# Side-chain swaps in a nanobody against a TraR/DksA family regulator

A tryptophan on one of the target's helices is the most distinctive residue of this site, offering a broad aromatic face among many polar and charged neighbours. The target is a TraR/DksA family transcriptional regulator from Jatrophihabitans, and the binder is a 112-residue nanobody. All structures and outcomes here are computed rather than measured, so real binding may differ.

Target sequence: MSRSTIHIRHDVPSPRLSKEQLAVLRGMLIQQREFRVDQLTELHRPSPSGPLSSPEPEIFRSLVAGARAALHEVQAALWRMEDGHYGRCVTCDGPVEIERLEILPQTSQCMACLRGPSR

Starting nanobody: EVQLVESGGGLVQAGGSLRLSCVASGITSSYNVLAWYRQPPGNERDWVATIDFHGFLLADSVKGRFTVSRDNAKNTLYLQMNSLEPEDTATYYCWDIFNDIWGQGTLVTVSS

Computed backbone of the complex, before any changes:
């Protein structure tokens, strides 16, 4: 008497990024990569005064750390595109809002996870 | 922990070629950004090239003469230097941008 019933589970629809949307976002990320590499190159470029001789050493290290962190986010986003996981929240695996990606293509978390409690 | 070791430097005549290697040991990420810098004697470090999984950039002073590549299976970064000029004389360093780690350098001397 037992027959298994096949249930098709309806996942909450989430828009997948089109090939065209990915190409645009990839282009934005590549431009940000180039900007951050240039920024880091300039921060390490020697000069008669040097960047370490003009601003406070603390401020210089903060600028370098910020540029490296930004480059890291951009590279991780480009890798997620290569790996096929772009647009998925790294914390909950749910979709990242397309509107957020269009402004900040390097973002890795959906709004809920970004605002969630830490600790 | 990541360590970088450069090799392949030496004495070469102007117009000649050298291939530098930078071997990374330790844990590295697949999306890491690696770079070549050089420090001419008595001068500051100059950027030469940057490479990642997506592509590469070269300094204008070396475009057409140098190429950069990587072998991910060997965790190795290469710098192929052709048409060398005395102005290319420098200690060449590789830099792992994500870990902020530099190698010890390899000396390239180009004689006229």
């Amino acid at each position: 008497m037992s027959r298994s019933t096949i249930h098709i589970r309806h996942d909450v629809p989430s828009p997948r990024l089109s090939k065209e949307q990915l190409a645009v976002l990839r282009g934005m990320l590549i431009q940000q990569r180039e900007f951050r590499v240039d920024q880091l190159t300039e921060l390490h470029r020697p000069s008669p005064s040097g960047p370490l001789s003009s601003p406070e050493p603390e401020i210089f290290r903060s600028l370098v750390a910020g540029a490296r962190a930004a480059l890291h986010e951009v590279q991780a986003a480009l890798w997620r595109m290569e790996d096929g996981h772009y647009g998925r929240c790294v914390t909950c695996d749910g979709p990242v809002e397309i509107e957020r990606l269009e402004i900040l293509p390097q973002t890795s978390q959906c709004m809920a996870c970004l605002r969630g409690p830490s600790r | 922990e990541v360590q970088l070791v450069e090799s392949g430097g030496g004495l070469v005549q102007a117009g000649g070629s050298l291939r530098l290697s930078c071997v990374a040991s330790g844990i590295t990420s697949s999306y890491n950004v690696l770079a070549w810098y050089r420090q001419p004697p008595g001068n500051e470090r100059d950027w030469v090239a940057t490479i990642d999984f997506h592509g590469f950039l070269l300094a204008d002073s070396v475009k057409g003469r140098f190429t950069v590549s990587r072998d991910n299976a060997k965790n190795t970064l290469y710098l192929q230097m052709n048409s060398l000029e005395p102005e290319d004389t420098a200690t060449y360093y590789c830099w792992d941008i994500f870990n902020d780690i530099w190698g010890q350098g390899t000396l390239v001397t180009v004689s006229s």

Numbering runs sequentially along each chain, without an antibody scheme. In the starting model, that tryptophan, target W79, meets binder S30 and Y31 in CDR1 and F53 in CDR2. Binder D52 pairs with target R33, while CDR3 lies against target R68, L71, H72 and Q75. This design is the first running best.

## V33R

If V33R goes ahead, the running best is predicted to remain the better binder. Binder V33, in CDR1, rests against target Q75. With arginine there, the nanobody can no longer be placed reliably on the target. A long, charged side chain may be hard to fit where a compact hydrophobic one sat, especially with the target's own R33 nearby.

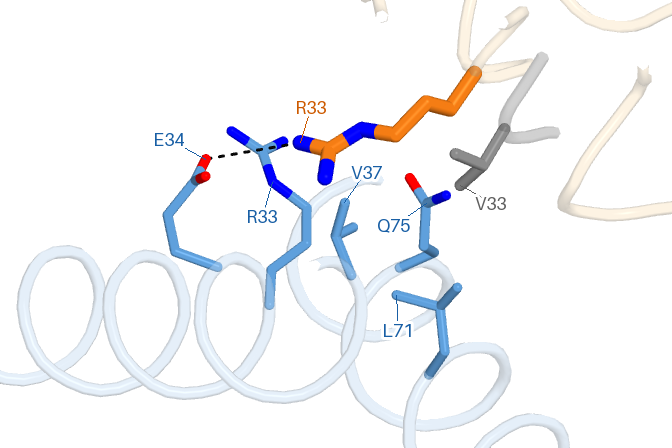
Binder swap V33R, with the old side chain gray, the new one orange, and target R33, E34, V37, L71 and Q75 blue. In every panel, a dashed line is a polar contact in that particular model; the text follows the consensus of the predictions, so the two can differ.

## V33S

With V33S, the computed verdict for binding is impairment. Serine is small and polar, and the valine's contact with target Q75 again gives way to an uncertain complex. Excess bulk cannot explain both swaps, so the likelier reading is that this position prefers a nonpolar surface.

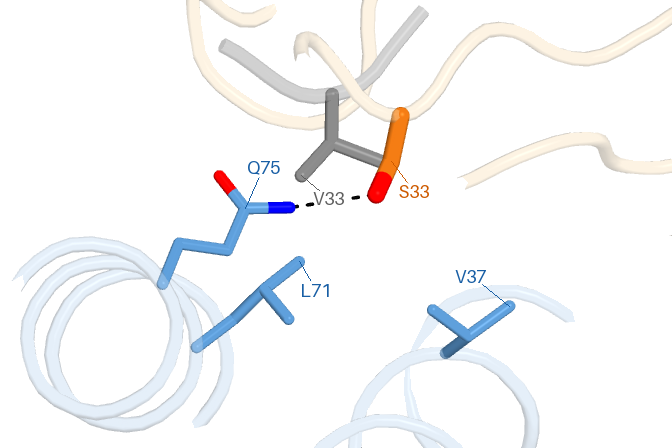
Binder swap V33S beside target V37, L71 and Q75.

## D52G and D100S

The mutant carrying D52G and D100S is predicted to underperform the running best. Binder D52, in CDR2, makes a salt bridge with target R33 and a hydrogen bond to Q75, while binder D100, in CDR3, leans on target R68. Removing both carboxylates leaves no dependable binding mode. Lost charge pairing is a plausible cause, but the blame cannot be divided between the swaps.

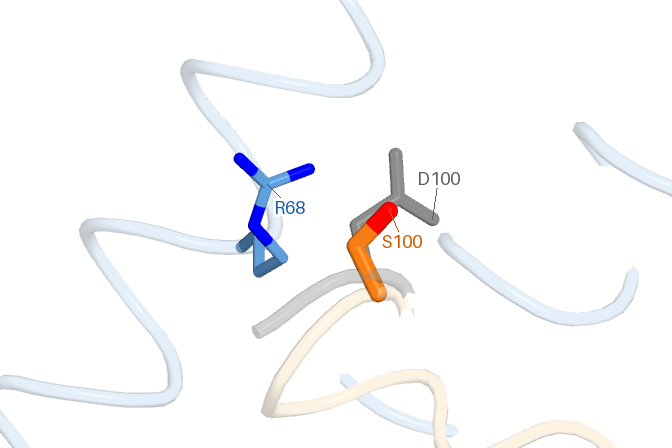
Binder swap D100S next to target R68.

## F98H and D100E

Modelled affinity following F98H and D100E turns out lower. Binder F98, in CDR3, lies across target L71, H72 and Q75 and has a backbone hydrogen bond to target R68, which binder D100 also touches. Histidine offers a smaller, more polar ring, and glutamate carries the same charge farther out. Either could unsettle the loop, and the mutant's placement is too uncertain to say which.

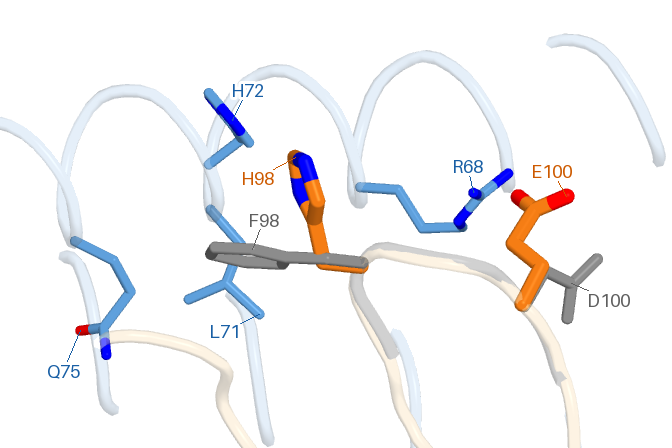
Binder swaps F98H and D100E, laid onto the earlier design's pose, with target R68, L71, H72 and Q75.

## D52T

Applied to this binder, D52T is predicted to be highly beneficial. The aspartate's salt bridge to target R33 and hydrogen bond to Q75 disappear, and the threonine only grazes target E34.

The larger change is that the nanobody shifts. Binder S30 leaves target W79, and binder Y31 leaves target H72. In exchange, binder V33 meets target V37, while the nanobody's framework Y37 settles against target H44 and hydrogen-bonds to the backbone of target T41. The gain probably comes from this new seating, which suggests that an attractive salt bridge can belong to a less favourable overall arrangement. D52T is carried forward.

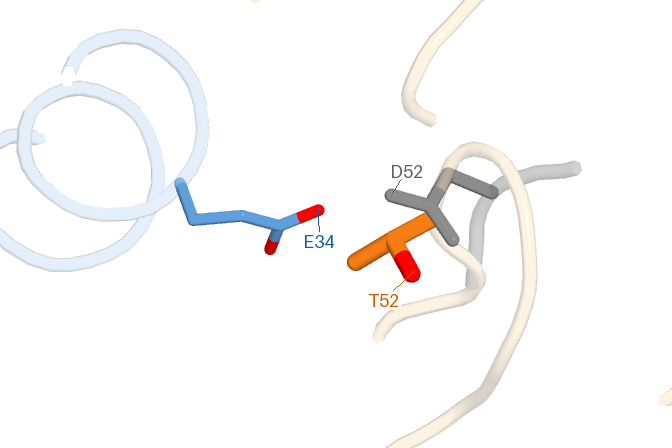
Binder swap D52T near target E34, with the old binder laid onto the new pose.

## G55R

After G55R, the binder is expected to gain affinity over the running best. The CDR2 glycine has no consistent contact with the target. Arginine reaches along target E34, hydrogen-bonds to its backbone and forms salt bridges with both E34 and D38. Binder T52 also picks up a hydrogen bond to target E34.

The two acidic residues lie about one helical turn apart, so a long side chain with a broad positive tip seems well suited to spanning them. G55R joins D52T in the running best.

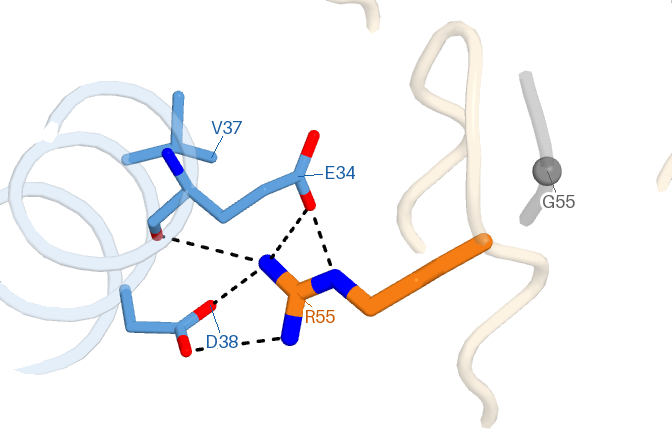
Binder swap G55R with target E34, V37 and D38.

## Y31V and F98L

If Y31V and F98L go ahead, the running best is expected to stay the better binder. Binder Y31, in CDR1, touches target Q75 and W79, whereas valine finds no lasting partner. Leucine at binder position 98 keeps the phenylalanine's contacts with target L71, H72, Q75 and W79, including the backbone hydrogen bond to H72.

Over in CDR2, binder T52 and R55 lose their hydrogen bonds to target E34. The missing tyrosine contacts are a tempting explanation, but leucine may also fill its space less well than a ring.

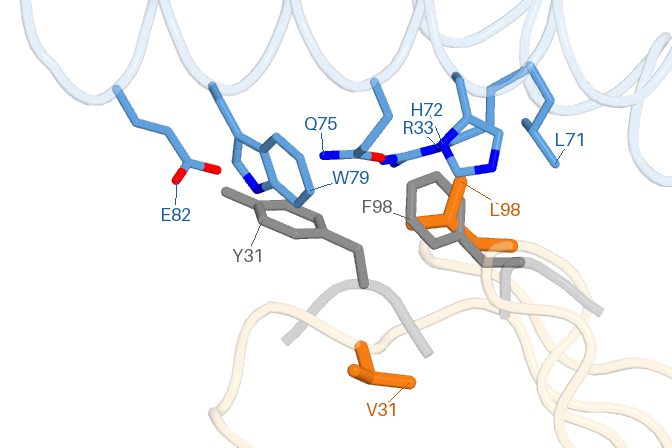
Binder swaps Y31V and F98L among target R33, L71, H72, Q75, W79 and E82.

## R55F

If R55F is introduced, the predicted verdict is severe impairment. Phenylalanine still lies against target E34, but it cannot make the arginine's salt bridges to E34 and D38 or its hydrogen bond to the backbone. Binder T52 also loses its hydrogen bond to target E34, and binder H54 parts from target I30. This acidic patch appears to reward charge and hydrogen bonding, for which bulk is a poor substitute.

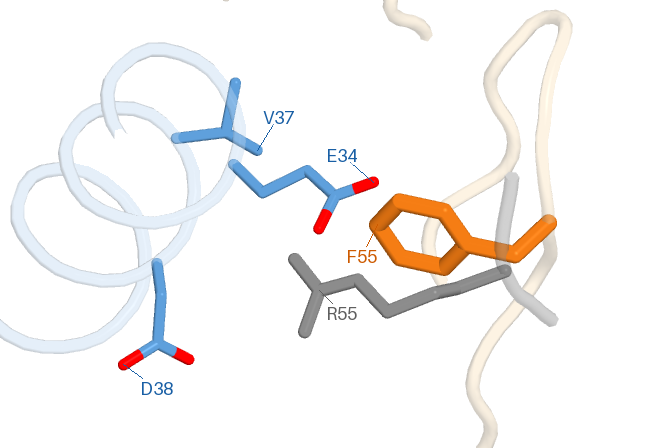
Binder swap R55F facing target E34, V37 and D38.

## T50S and D100W

Here the binder carries T50S and D100W, and in the prediction it falls far short of the running best. Binder T50, in CDR2, only brushes target V37 and T41, while binder D100 now has a salt bridge with target R68. No trustworthy arrangement emerges for the mutant. Replacing a charge partner with a bulky indole looks the more disruptive change, although T50S may contribute.

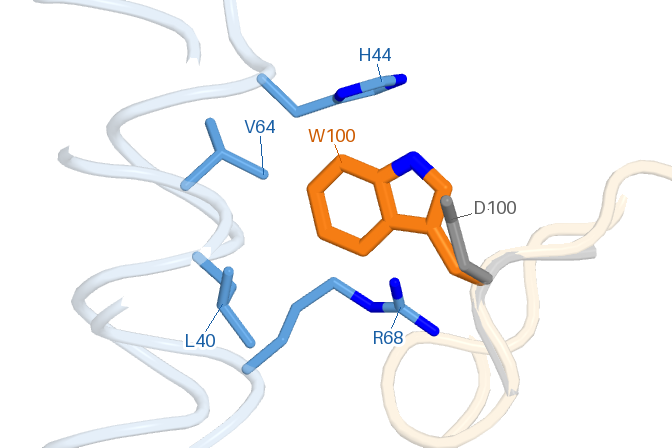
Binder swap D100W with target L40, H44, V64 and R68.

## F98V

Predicted affinity following F98V comes out lower. Valine retains the contact with target L71 and the backbone hydrogen bond to H72, but loses the ring's packing against H72, Q75 and W79. Binder Y31 gains a backbone hydrogen bond to target R33 and a contact with E82, apparently without making up the difference. A short branched side chain seems unable to cover enough of this helix face.

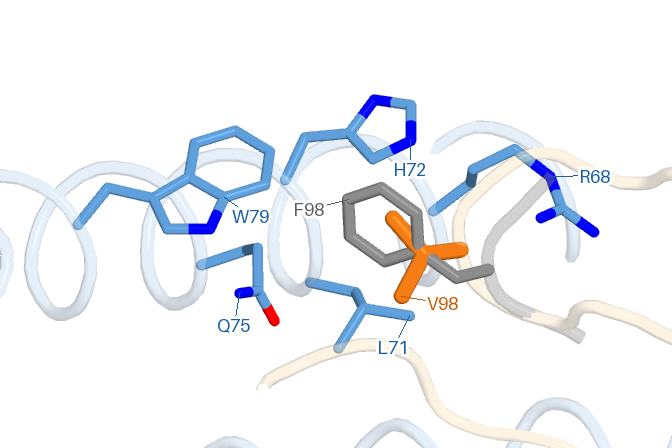
Binder swap F98V beside target R68, L71, H72, Q75 and W79.

## L57A and D100W

Together, L57A and D100W are predicted to be strongly detrimental. Binder L57, in CDR2, makes only glancing contact with target D38, while tryptophan again removes the charge that pairs with target R68. The model cannot settle on a complex. Two heavy losses now share D100W, which casts suspicion on it, though neither mutant tests it alone.

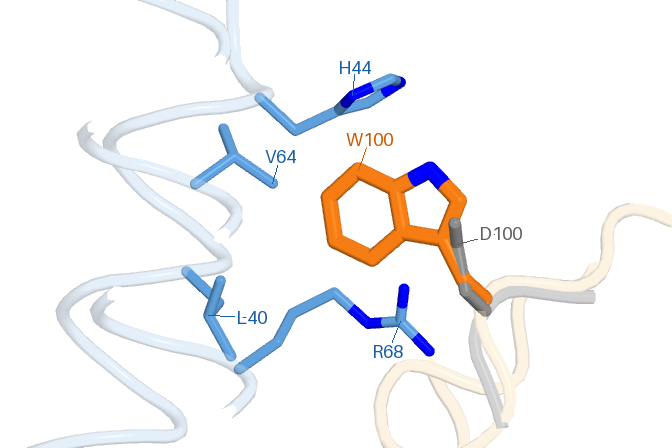
Binder swap D100W near target L40, H44, V64 and R68.

## W95F

After W95F, the binder shows rough parity with the running best in computed affinity. Binder W95, in CDR3, contacts target L40 and H44, and the smaller phenylalanine keeps only H44. Binder W102 also comes to rest on that histidine.

A backbone hydrogen bond to target R68 passes from binder I97 to F98, and binder D100 loses its salt bridge. The gains and losses may simply offset each other. The swap is not carried forward.

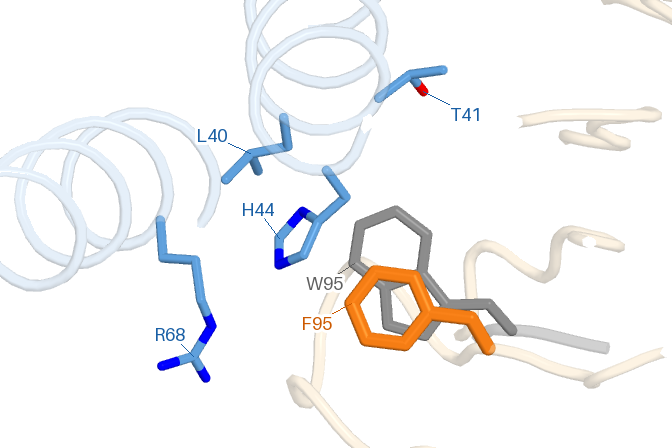
Binder swap W95F with target L40, T41, H44 and R68.

## V33F and H54D

If V33F and H54D go ahead, the running best is predicted to be outperformed. Binder V33 touches only target V37, whereas phenylalanine also reaches target R33 and Q75. In CDR2, binder H54 sits against target I30 and E34. Aspartate gives up I30 and forms a salt bridge with target R33, though it stays close to the like charge of E34.

Binder T52 gains contact with target V37, and binder W95 with target T41. On the other side of the balance, binder Y31 leaves target Q75, and target E34 loses its hydrogen bond from binder T52 and its salt bridge with binder R55. Broader nonpolar packing and the new charge pair could each explain the gain, and both swaps enter the running best.

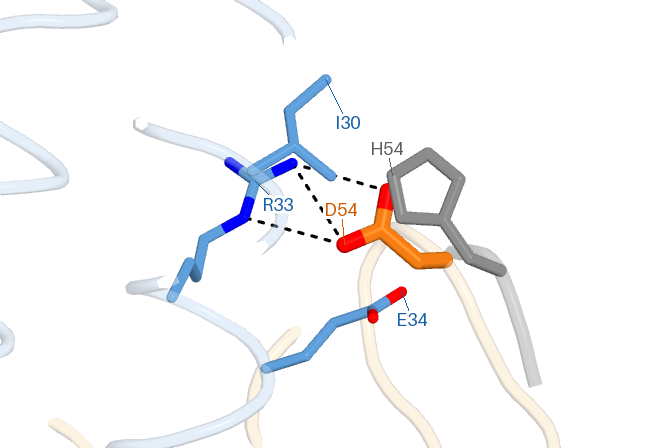
Binder swap H54D beside target I30, R33 and E34.

## R55H and D100E

With R55H and D100E introduced, the modelled verdict is a large impairment. Histidine touches target R3 and E34 and hydrogen-bonds to E34, but the arginine's salt bridge to D38 is gone. Binder E100 keeps the bridge to target R68 and adds a hydrogen bond to target H44.

The nanobody also shifts, bringing binder Y31 onto target W79 and taking binder W95 off target T41. The backbone hydrogen bond to target R68 moves from binder I97 to F98. Short, mostly neutral histidine is probably a poor stand-in for arginine, but the longer acid and the shift may matter too.

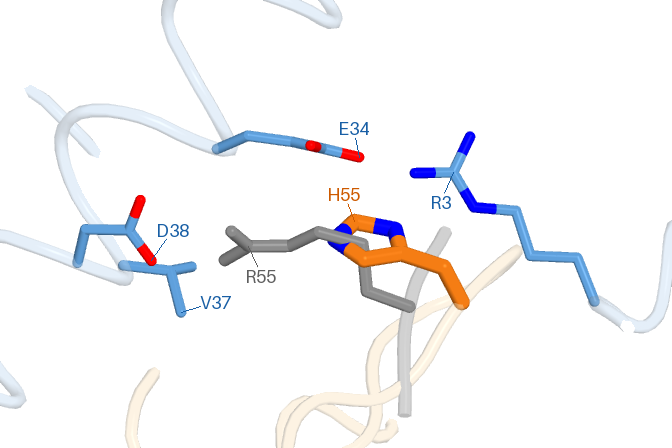
Binder swap R55H with target R3, E34, V37 and D38.

## F53P

The mutant carrying F53P roughly matches the running best in predicted binding. Binder F53, in CDR2, rests against target R33 and Q75, and proline keeps only R33. The ring seems dispensable here, perhaps because binder F33 and F98 also cover target Q75. The running best keeps its phenylalanine.

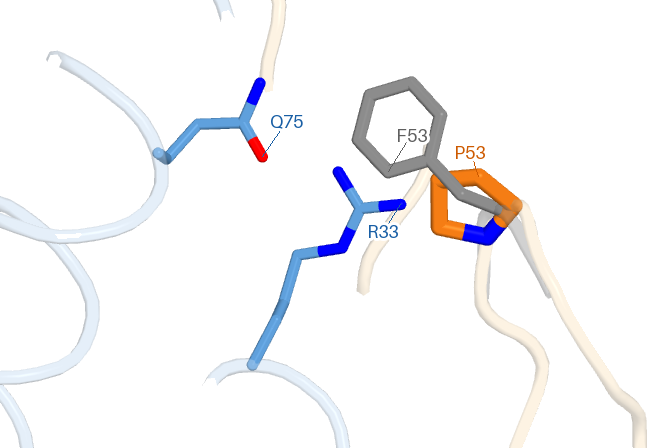
Binder swap F53P next to target R33 and Q75.

## F33G and R55H

Computed affinity following F33G and R55H turns out lower. Glycine gives up the ring's contacts with target R33, V37 and Q75. Histidine still touches target E34, but lacks the hydrogen bond to its backbone and the salt bridge to D38.

Binder T52 and W95 also lose target V37 and T41 respectively, while binder S29 finds target W79. Both swaps remove interactions, so either or both may account for the drop.

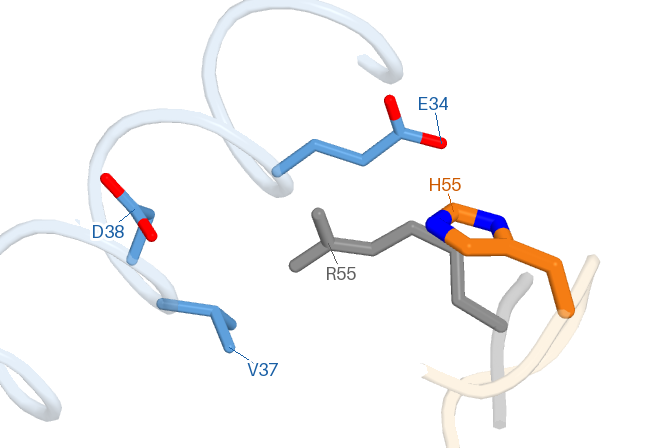
Binder swap R55H near target E34, V37 and D38.

## F98R

Applied to this binder, F98R is predicted to be very detrimental. The phenylalanine spans target L71, H72, Q75 and W79, and with arginine the complex is too uncertain to assign contacts. A flexible cation probably suits this partly nonpolar surface poorly, and the nearby positive charge of target R68 may add to the mismatch.

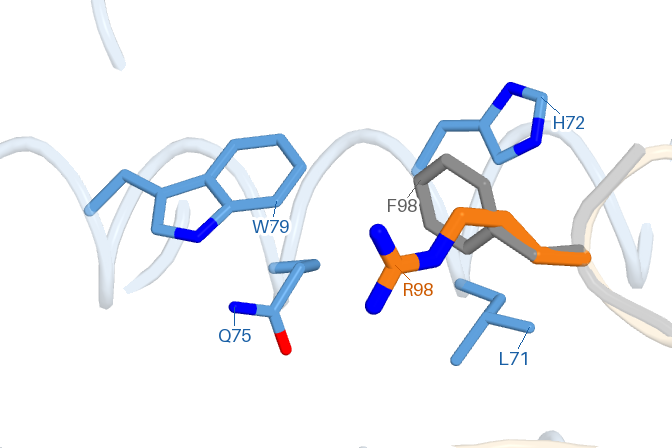
Binder swap F98R, laid onto the earlier design's pose, with target L71, H72, Q75 and W79.

## The resulting design

The best design overall carries V33F, D52T, H54D and G55R. It is predicted to bind far better than the starting nanobody, and its interface is modelled with confidence.

Final nanobody: EVQLVESGGGLVQAGGSLRLSCVASGITSSYNFLAWYRQPPGNERDWVATITFDRFLLADSVKGRFTVSRDNAKNTLYLQMNSLEPEDTATYYCWDIFNDIWGQGTLVTVSS

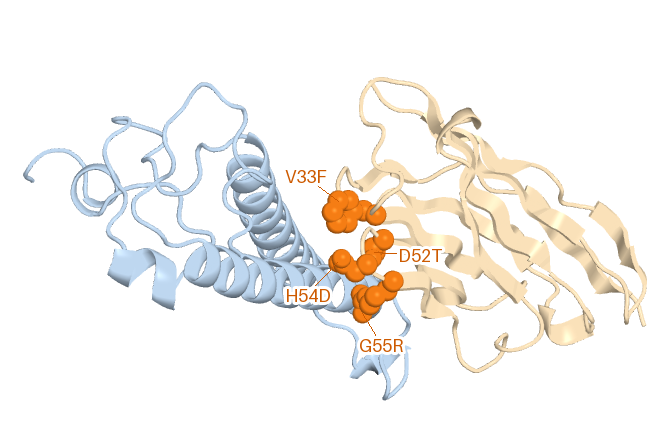
The whole final complex, with the target pale blue, the binder pale orange and the side chains that differ from the start as orange spheres.

## What this target wants from a binder

Along the target helix bearing R33, E34 and D38, the predictions favor complementary charges in CDR2. Arginine at binder position 55 is the clearest case, doing better than glycine or phenylalanine in single swaps. Binder D54, facing target R33, is favored in combination with F33, a position where arginine and serine both fare worse than valine. At binder position 52, threonine is strongly preferred to aspartate, apparently because of how the whole nanobody then sits.

In CDR3, the predictions favor phenylalanine at 98 across target L71, H72, Q75 and W79. They also support aspartate at 100 opposite target R68, although that evidence comes only from paired swaps. Binder W95 and I97 cover target L40, and phenylalanine is tolerated at 95, as is proline at 53 in CDR2. The nanobody's framework residues Y37, E44, D46 and W47 extend the modelled interface over target T41, H44, R45 and P46, but no swap tests them.

The changes to avoid, on these predictions, are a small polar or positively charged side chain at binder position 33, loss of the arginine at 55, a smaller or charged replacement for F98, and probably a bulky aromatic at 100.